Mutating a nanobody against a bacterial Roadblock/LAMTOR2 domain

The site on this bacterial Roadblock/LAMTOR2 domain-containing protein mixes a glycine-rich helix, nonpolar side chains and an acidic loop. A binder must fit this uneven surface while compensating any polar groups it takes out of water. Here the binder is a nanobody, and each mutant is compared with the parent sequence, meaning the best design so far. Every structure and binding effect described is a computed prediction, not a measurement.

Target sequence: MDENVLATVRRLPGVRSAHLLTPLTSVAGLGDLEASQLSLLSALVGALGQASEGTGVGALSEAMIEGLNGSIVARSLGEDIGAIVVTEAKANLGLIRLELRKLPRSSP

Starting nanobody: EVQLVESGGGQVETGGSLRLSCQASGSTFSVLSYAWFRQRPGKEREFVATINSIDGSTTYGSSVKGRFTISRDNAKSTVYLQMNSLKPEDTAVYYCYAQRLFKGSWGQGTQVTVSS

This is the structural model for those sequences.
């Protein structure tokens, strides 16, 4: 999946950065996240997925972390790839989530 | 895709031991963690143990901690559950589970029966 798929999302108001995420390595994107932070987010997404499956909620499709100064939105783009978006506090999360849903999905 | 095949189930007396195996195949390099779950008669599926594929750290459900050990052989793509000091309450179908980034894969399960 080409990094260019995130270009529209990166341009949305209030988006600080957007990244592709894979299970082995963080995929470089635009923004200020280090590779170690992307690796941590990958591990957290995996743990959420295991909990979601274990409780019967099903495969993880989207997760959001809301902090005092912004949010992190993770969305599946396929079984082994996702988008991570880091936002400012005032970002329009509804719009960001809608744009994430338009992204091409990788099939197995 | 990741395919999982469990083996090693069977019948054992209270206080006995069994070792379950889970053979993983397919895109196993993308697996972030492996886990065992179980479903006891009349109960919902419950967490038993997990092992992180990267650093090997393990976590256990409270009912099995100290009695069960999860381990992994990377070279064989195999995950194990060593079950010691078995109790009738451990009677269940045991499922192997593999978590990729956004996809979980389940084995078909293996029956463990602990007789009094």
């Amino acid at each position: 999946m080409d990094e260019n798929v995130l270009a529209t999302v990166r341009r949305l108001p209030g988006v600080r950065s957007a990244h592709l995420l894979t299970p082995l390595t963080s995929v470089a994107g635009l923004g200020d996240l280090e590779a170690s932070q992307l690796s941590l987010l990958s591990a957290l997404v995996g743990a959420l997925g295991q909990a979601s499956e274990g409780t019967g909620v099903g495969a993880l499709s989207e997760a959001m972390i809301e902090g005092l100064n912004g949010s992190i939105v993770a969305r599946s783009l396929g079984e082994d790839i996702g988008a991570i978006v880091v936002t400012e506090a005032k970002a329009n999360l509804g719009l960001i989530r809608l744009e994430l849903r338009k992204l091409p999905r990788s099939s197995p | 895709e990741v395919q999982l095949v469990e083996s090693g189930g069977g019948q054992v007396e209270t206080g006995g031991s069994l070792r379950l195996s889970c053979q993983a195949s397919g895109s196993t390099f993308s697996v972030l963690s492996y886990a065992w779950f179980r479903q006891r008669p009349g109960k919902e599926r419950e967490f038993v143990a997990t092992i992180n594929s990267i650093d090997g750290s393990t976590t256990y459900g409270s009912s099995v901690k100290g009695r069960f050990t999860i381990s992994r052989d990377n070279a064989k793509s195999t995950v194990y559950l060593q079950m010691n000091s078995l109790k009738p309450e451990d009677t269940a179908v045991y499922y192997c589970y593999a978590q990729r980034l956004f996809k979980g894969s389940w084995g078909q399960g293996t029956q463990v029966t602990v007789s009094s």

Residues are numbered sequentially along each chain, not by an antibody scheme. At the start, the nanobody's CDR3 loop makes most of the contacts. Its Tyr97 and Gln99 lie on the target helix, Leu101 and Phe102 reach nonpolar side chains, and Arg100 and Lys103 meet the acidic loop.

The first mutant, L32Y in CDR1, is predicted to be harmless but no help. Tyrosine rests on target Pro23 as leucine did. Elsewhere, hydrogen bonds to target Gln50 are traded for bonds to target Glu53 and Ala47, changes that may cancel out. The parent sequence stays.

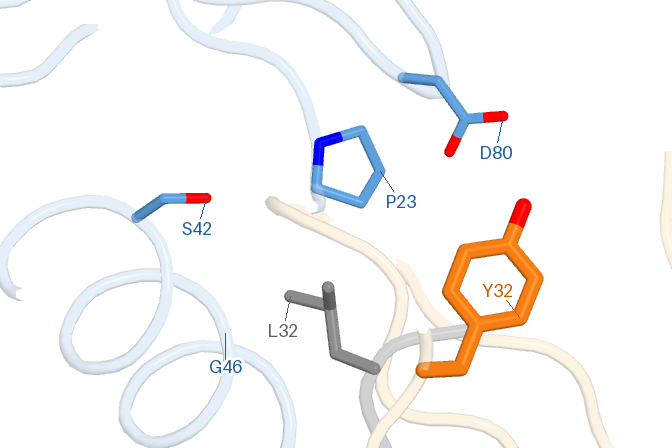
L32Y near target Pro23, Ser42 and Gly46, with the old side chain gray, the new one orange and target residues blue. Dashes in these pictures mark polar contacts in a single prediction; the text follows the consensus of the predictions, so the two can differ.

Y97F, in CDR3, ranks better and is kept. The ring still lies against target Gln50 and Glu53, and the backbone of binder Gly104 gains a hydrogen bond to that glutamate. Removing the hydroxyl may let the carboxylate settle closer to the loop.

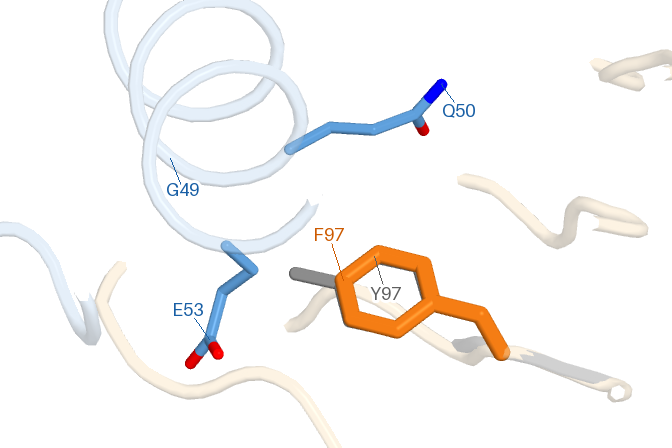
Y97F beside target Gly49, Gln50 and Glu53.

S30N+L101V+F102Y ranks far worse and is dropped. In the parent sequence, Ser30 only grazes the target, while Leu101 contacts target Leu21 and Val45, and Phe102 sits among target Val45, Leu60 and Ile81. Shortening one nonpolar side chain and adding a hydroxyl to the other could spoil this fit, but the mutant has no reliable modelled complex, and the mutations cannot be judged separately.

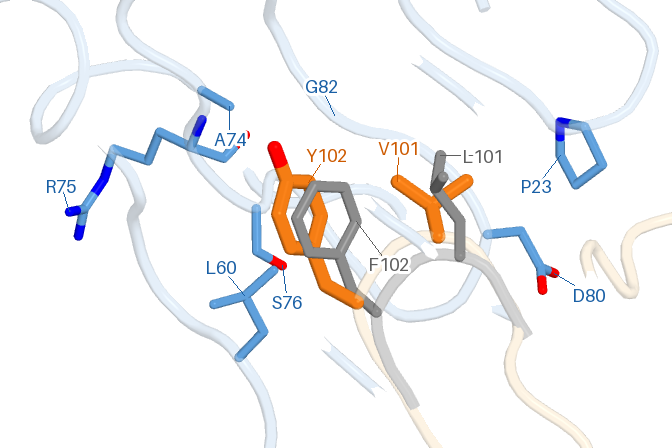
F102Y and L101V with target Pro23, Leu60, Arg75 and Asp80.

S33N, in CDR1, is predicted to bind more tightly and joins the parent sequence. Serine made a hydrogen bond to target Gln50, whereas asparagine only brushes target Gly46, Ala47 and Gln50. These contacts do not explain the gain.

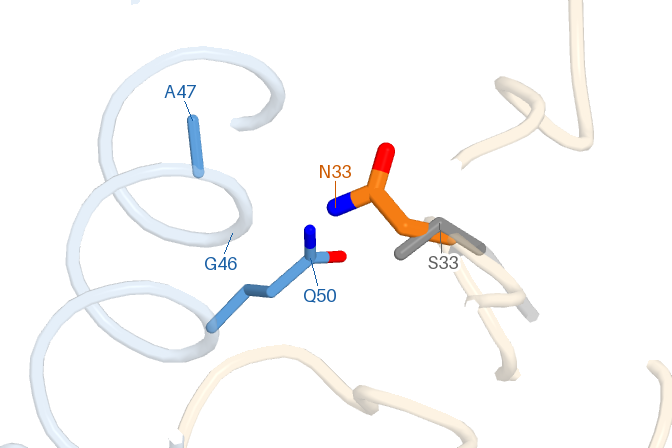
S33N next to target Gly46, Ala47 and Gln50.

L101Q is predicted to be very harmful, so leucine stays. It had contacted target Leu21, Thr22, Ser42, Val45, Asp80 and Ile81, and the mutant cannot be placed with confidence. In this parent sequence, an amide may fail to make up for the lost nonpolar packing.

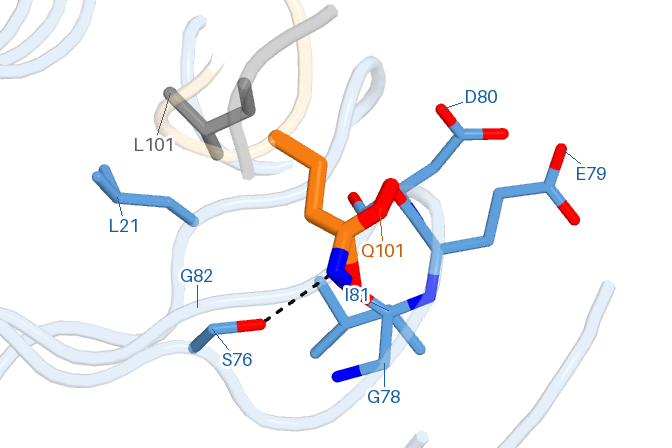
L101Q with target Leu21, Asp80 and Ile81.

S30I, in CDR1, leaves the ranking about the same and is not adopted. Both side chains lean on target Pro23, so the added bulk finds no new partner.

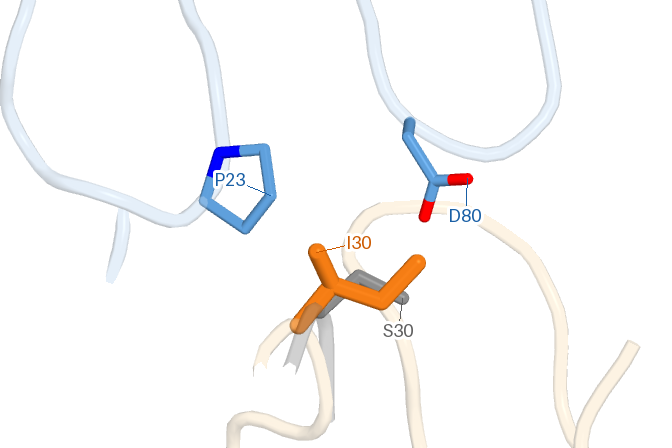
S30I near target Pro23 and Asp80.

F29S+S30I+L101Q ranks better and becomes the parent sequence. Binder Phe29 had no stable contact by this stage; Ser29 skims target Leu24, and Ile30 now covers target Leu24 as well as Pro23. Binder Gln101 gives up leucine's broad packing but hydrogen-bonds to both the side chain and backbone of target Ser42.

Alone, S30I was neutral and L101Q ranked far worse, so the effects depend on context. Perhaps removing the phenyl ring lets the loops settle where glutamine can satisfy its amide. F29S is never tested alone, so the credit belongs to the combination.

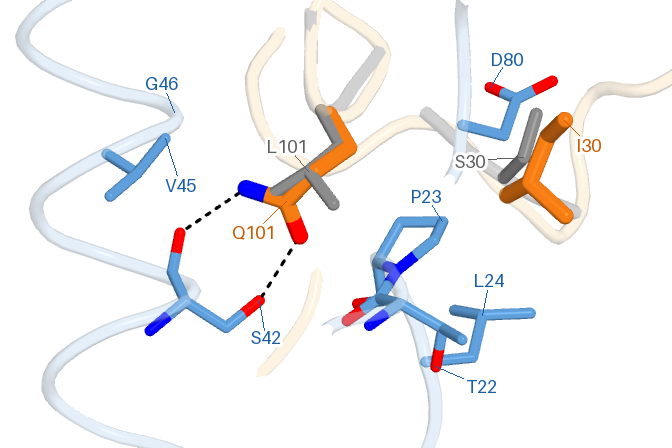
L101Q and S30I with target Pro23, Leu24, Ser42 and Asp80.

With R100Y, the nanobody is predicted to bind far more weakly, and arginine is retained. Binder Arg100 forms salt bridges with target Glu79 and Asp80. The mutant gives no dependable pose, plausibly because a neutral ring cannot replace that charge pairing.

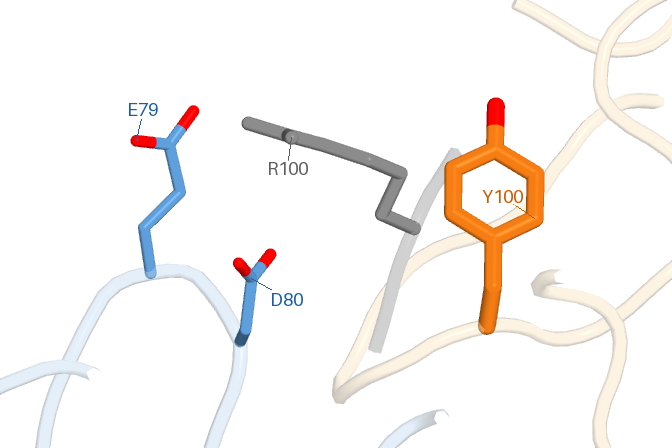
R100Y beside target Glu79 and Asp80.

K103H, further along CDR3, ranks worse and is set aside. Both residues touch target Glu79, so the contacts show no clear cause. Lysine no longer forms a salt bridge in this parent sequence, but its charge may still suit the acidic loop better than a mostly neutral histidine.

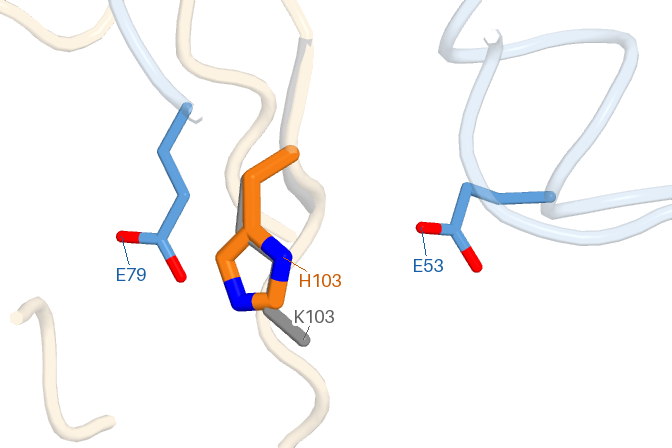
K103H with target Glu53 and Glu79.

S29R+Y34K+Q99I is predicted to be very harmful and is discarded. Binder Ser29 and Tyr34 made only glancing contacts, whereas Gln99 lay along target Gly46, Gly49 and Gln50 and hydrogen-bonded to the backbone of the last. Isoleucine's side chain cannot make that bond, though without a trustworthy pose the two new positive charges are also suspects.

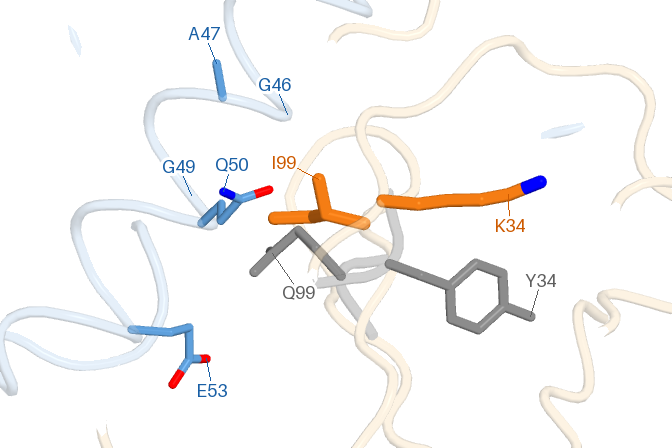
Q99I and Y34K near target Gly46, Gly49 and Gln50.

A35G+F97Y+Q99T ranks far worse, leaving the parent sequence unchanged. No convincing complex emerges. Binder Ala35 had only a light contact with target Gln50, but glycine could loosen the fold. Threonine may be too short to reach the helix backbone as Gln99 did, and the hydroxyl returns at binder position 97. Any of these could contribute.

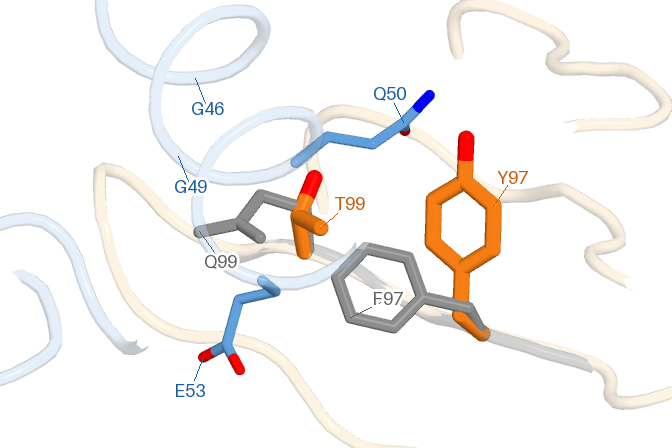
Q99T and F97Y laid onto the earlier design's pose, with target Gly46, Gly49, Gln50 and Glu53.

F97Y alone is predicted to bind much more weakly, so phenylalanine stays. The ring keeps its contacts with target Gln50 and Glu53, but binder Gly104 loses its backbone hydrogen bond to the glutamate. This mirrors Y97F and supports the inference that the hydroxyl interferes with a neighbouring bond.

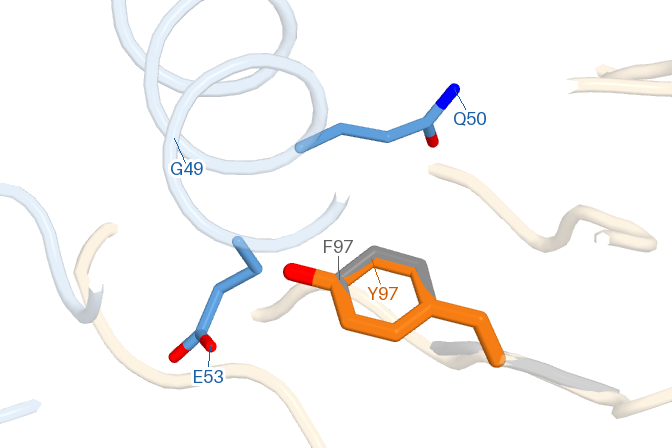
F97Y beside target Gly49, Gln50 and Glu53.

S29K+F97L+F102Y ranks far worse and is not kept. It puts a charge near target Leu24, removes the ring lying on target Gln50 and Glu53, and adds a hydroxyl to the ring beside target Val45 and Leu60. Its binding geometry is uncertain. Both mutants containing F102Y fare badly, which may reflect a cost of burying the hydroxyl, but neither isolates it.

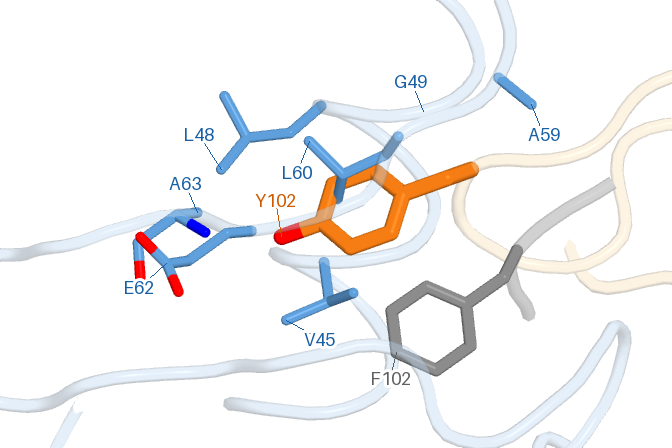
F102Y laid onto the earlier design's pose, with target Val45, Leu48 and Leu60.

L32Y, made in the current parent sequence, is predicted to be very harmful and is rejected. Leucine lightly touched target Ser42 and Gly46, and tyrosine hydrogen-bonds to that serine. Meanwhile binder Gln101 loses its packing against the same serine, and binder Arg45 loses a hydrogen bond to the backbone of target Glu53. The mutation was harmless at the start, so tyrosine may now be competing for space with Gln101.

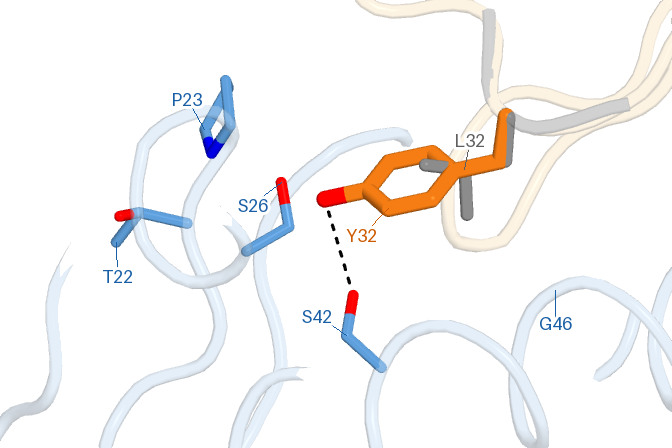
L32Y near target Pro23, Ser42 and Gly46.

Q101W is predicted to bind far more weakly, and glutamine remains. Tryptophan reaches target Leu21, Ser42 and Val45 and bonds to the backbone of target Thr22, while binder Ile30 and Leu32 gain contacts. However, the hydrogen bonds to target Ser42 disappear. So do binder Arg100's salt bridge to target Glu79, binder Arg45's bond to the helix backbone and binder Gln99's packing on target Gln50. The bulky ring seems to gain its contacts by displacing more useful ones.

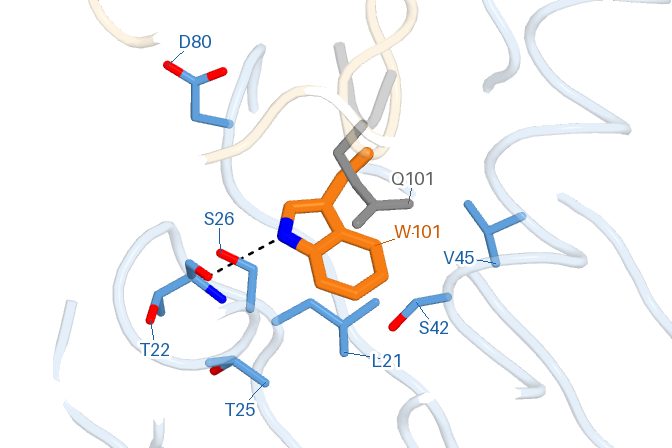
Q101W with target Leu21, Thr22, Ser42 and Val45.

R100H ranks far worse and is dropped. Histidine is shorter than arginine and mostly uncharged, so it is unlikely to keep the salt bridges to target Glu79 and Asp80. As with tyrosine at this position, the complex cannot be modelled reliably.

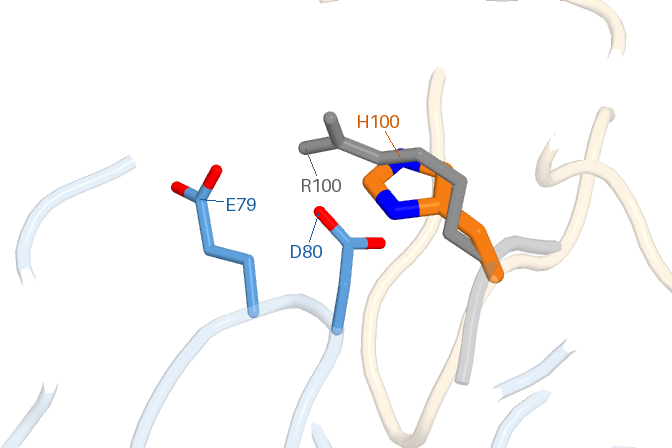
R100H laid onto the earlier design's pose, with target Glu79 and Asp80.

The best design overall carries F29S+S30I+S33N+Y97F+L101Q. It ranks far better than the starting nanobody, and its interface is predicted with confidence.

Final sequence: EVQLVESGGGQVETGGSLRLSCQASGSTSIVLNYAWFRQRPGKEREFVATINSIDGSTTYGSSVKGRFTISRDNAKSTVYLQMNSLKPEDTAVYYCFAQRQFKGSWGQGTQVTVSS

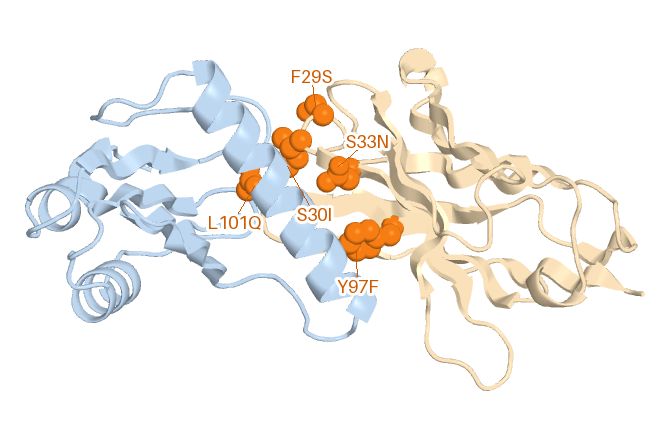
The whole final complex, with the target pale blue, the binder pale orange and side chains that differ from the start as orange spheres.

Against this target, the predictions favor an interface carried by CDR3. At the acidic loop, they favor binder Arg100 pairing with target Glu79 and Asp80, with lysine preferred to histidine at binder position 103. Along the helix, they favor binder Phe97, without a hydroxyl, and a backbone bond from binder Gly104 to target Glu53. Binder Gln99 on the helix and Phe102 among the nonpolar side chains also look worth keeping, although they were only changed alongside other residues. The nanobody's Phe37, Arg45, Thr50 and Trp106 complete the contact with the helix.

Binder Gln101 is favored as a partner for target Ser42 when Ser29 and Ile30 accompany it, with the isoleucine covering target Pro23 and Leu24. Binder Asn33 is predicted to help for reasons that remain unclear. In this setting, the predictions argue against removing the charge at binder position 100, restoring tyrosine at 97, or crowding target Ser42 with tryptophan at binder position 101 or tyrosine at 32.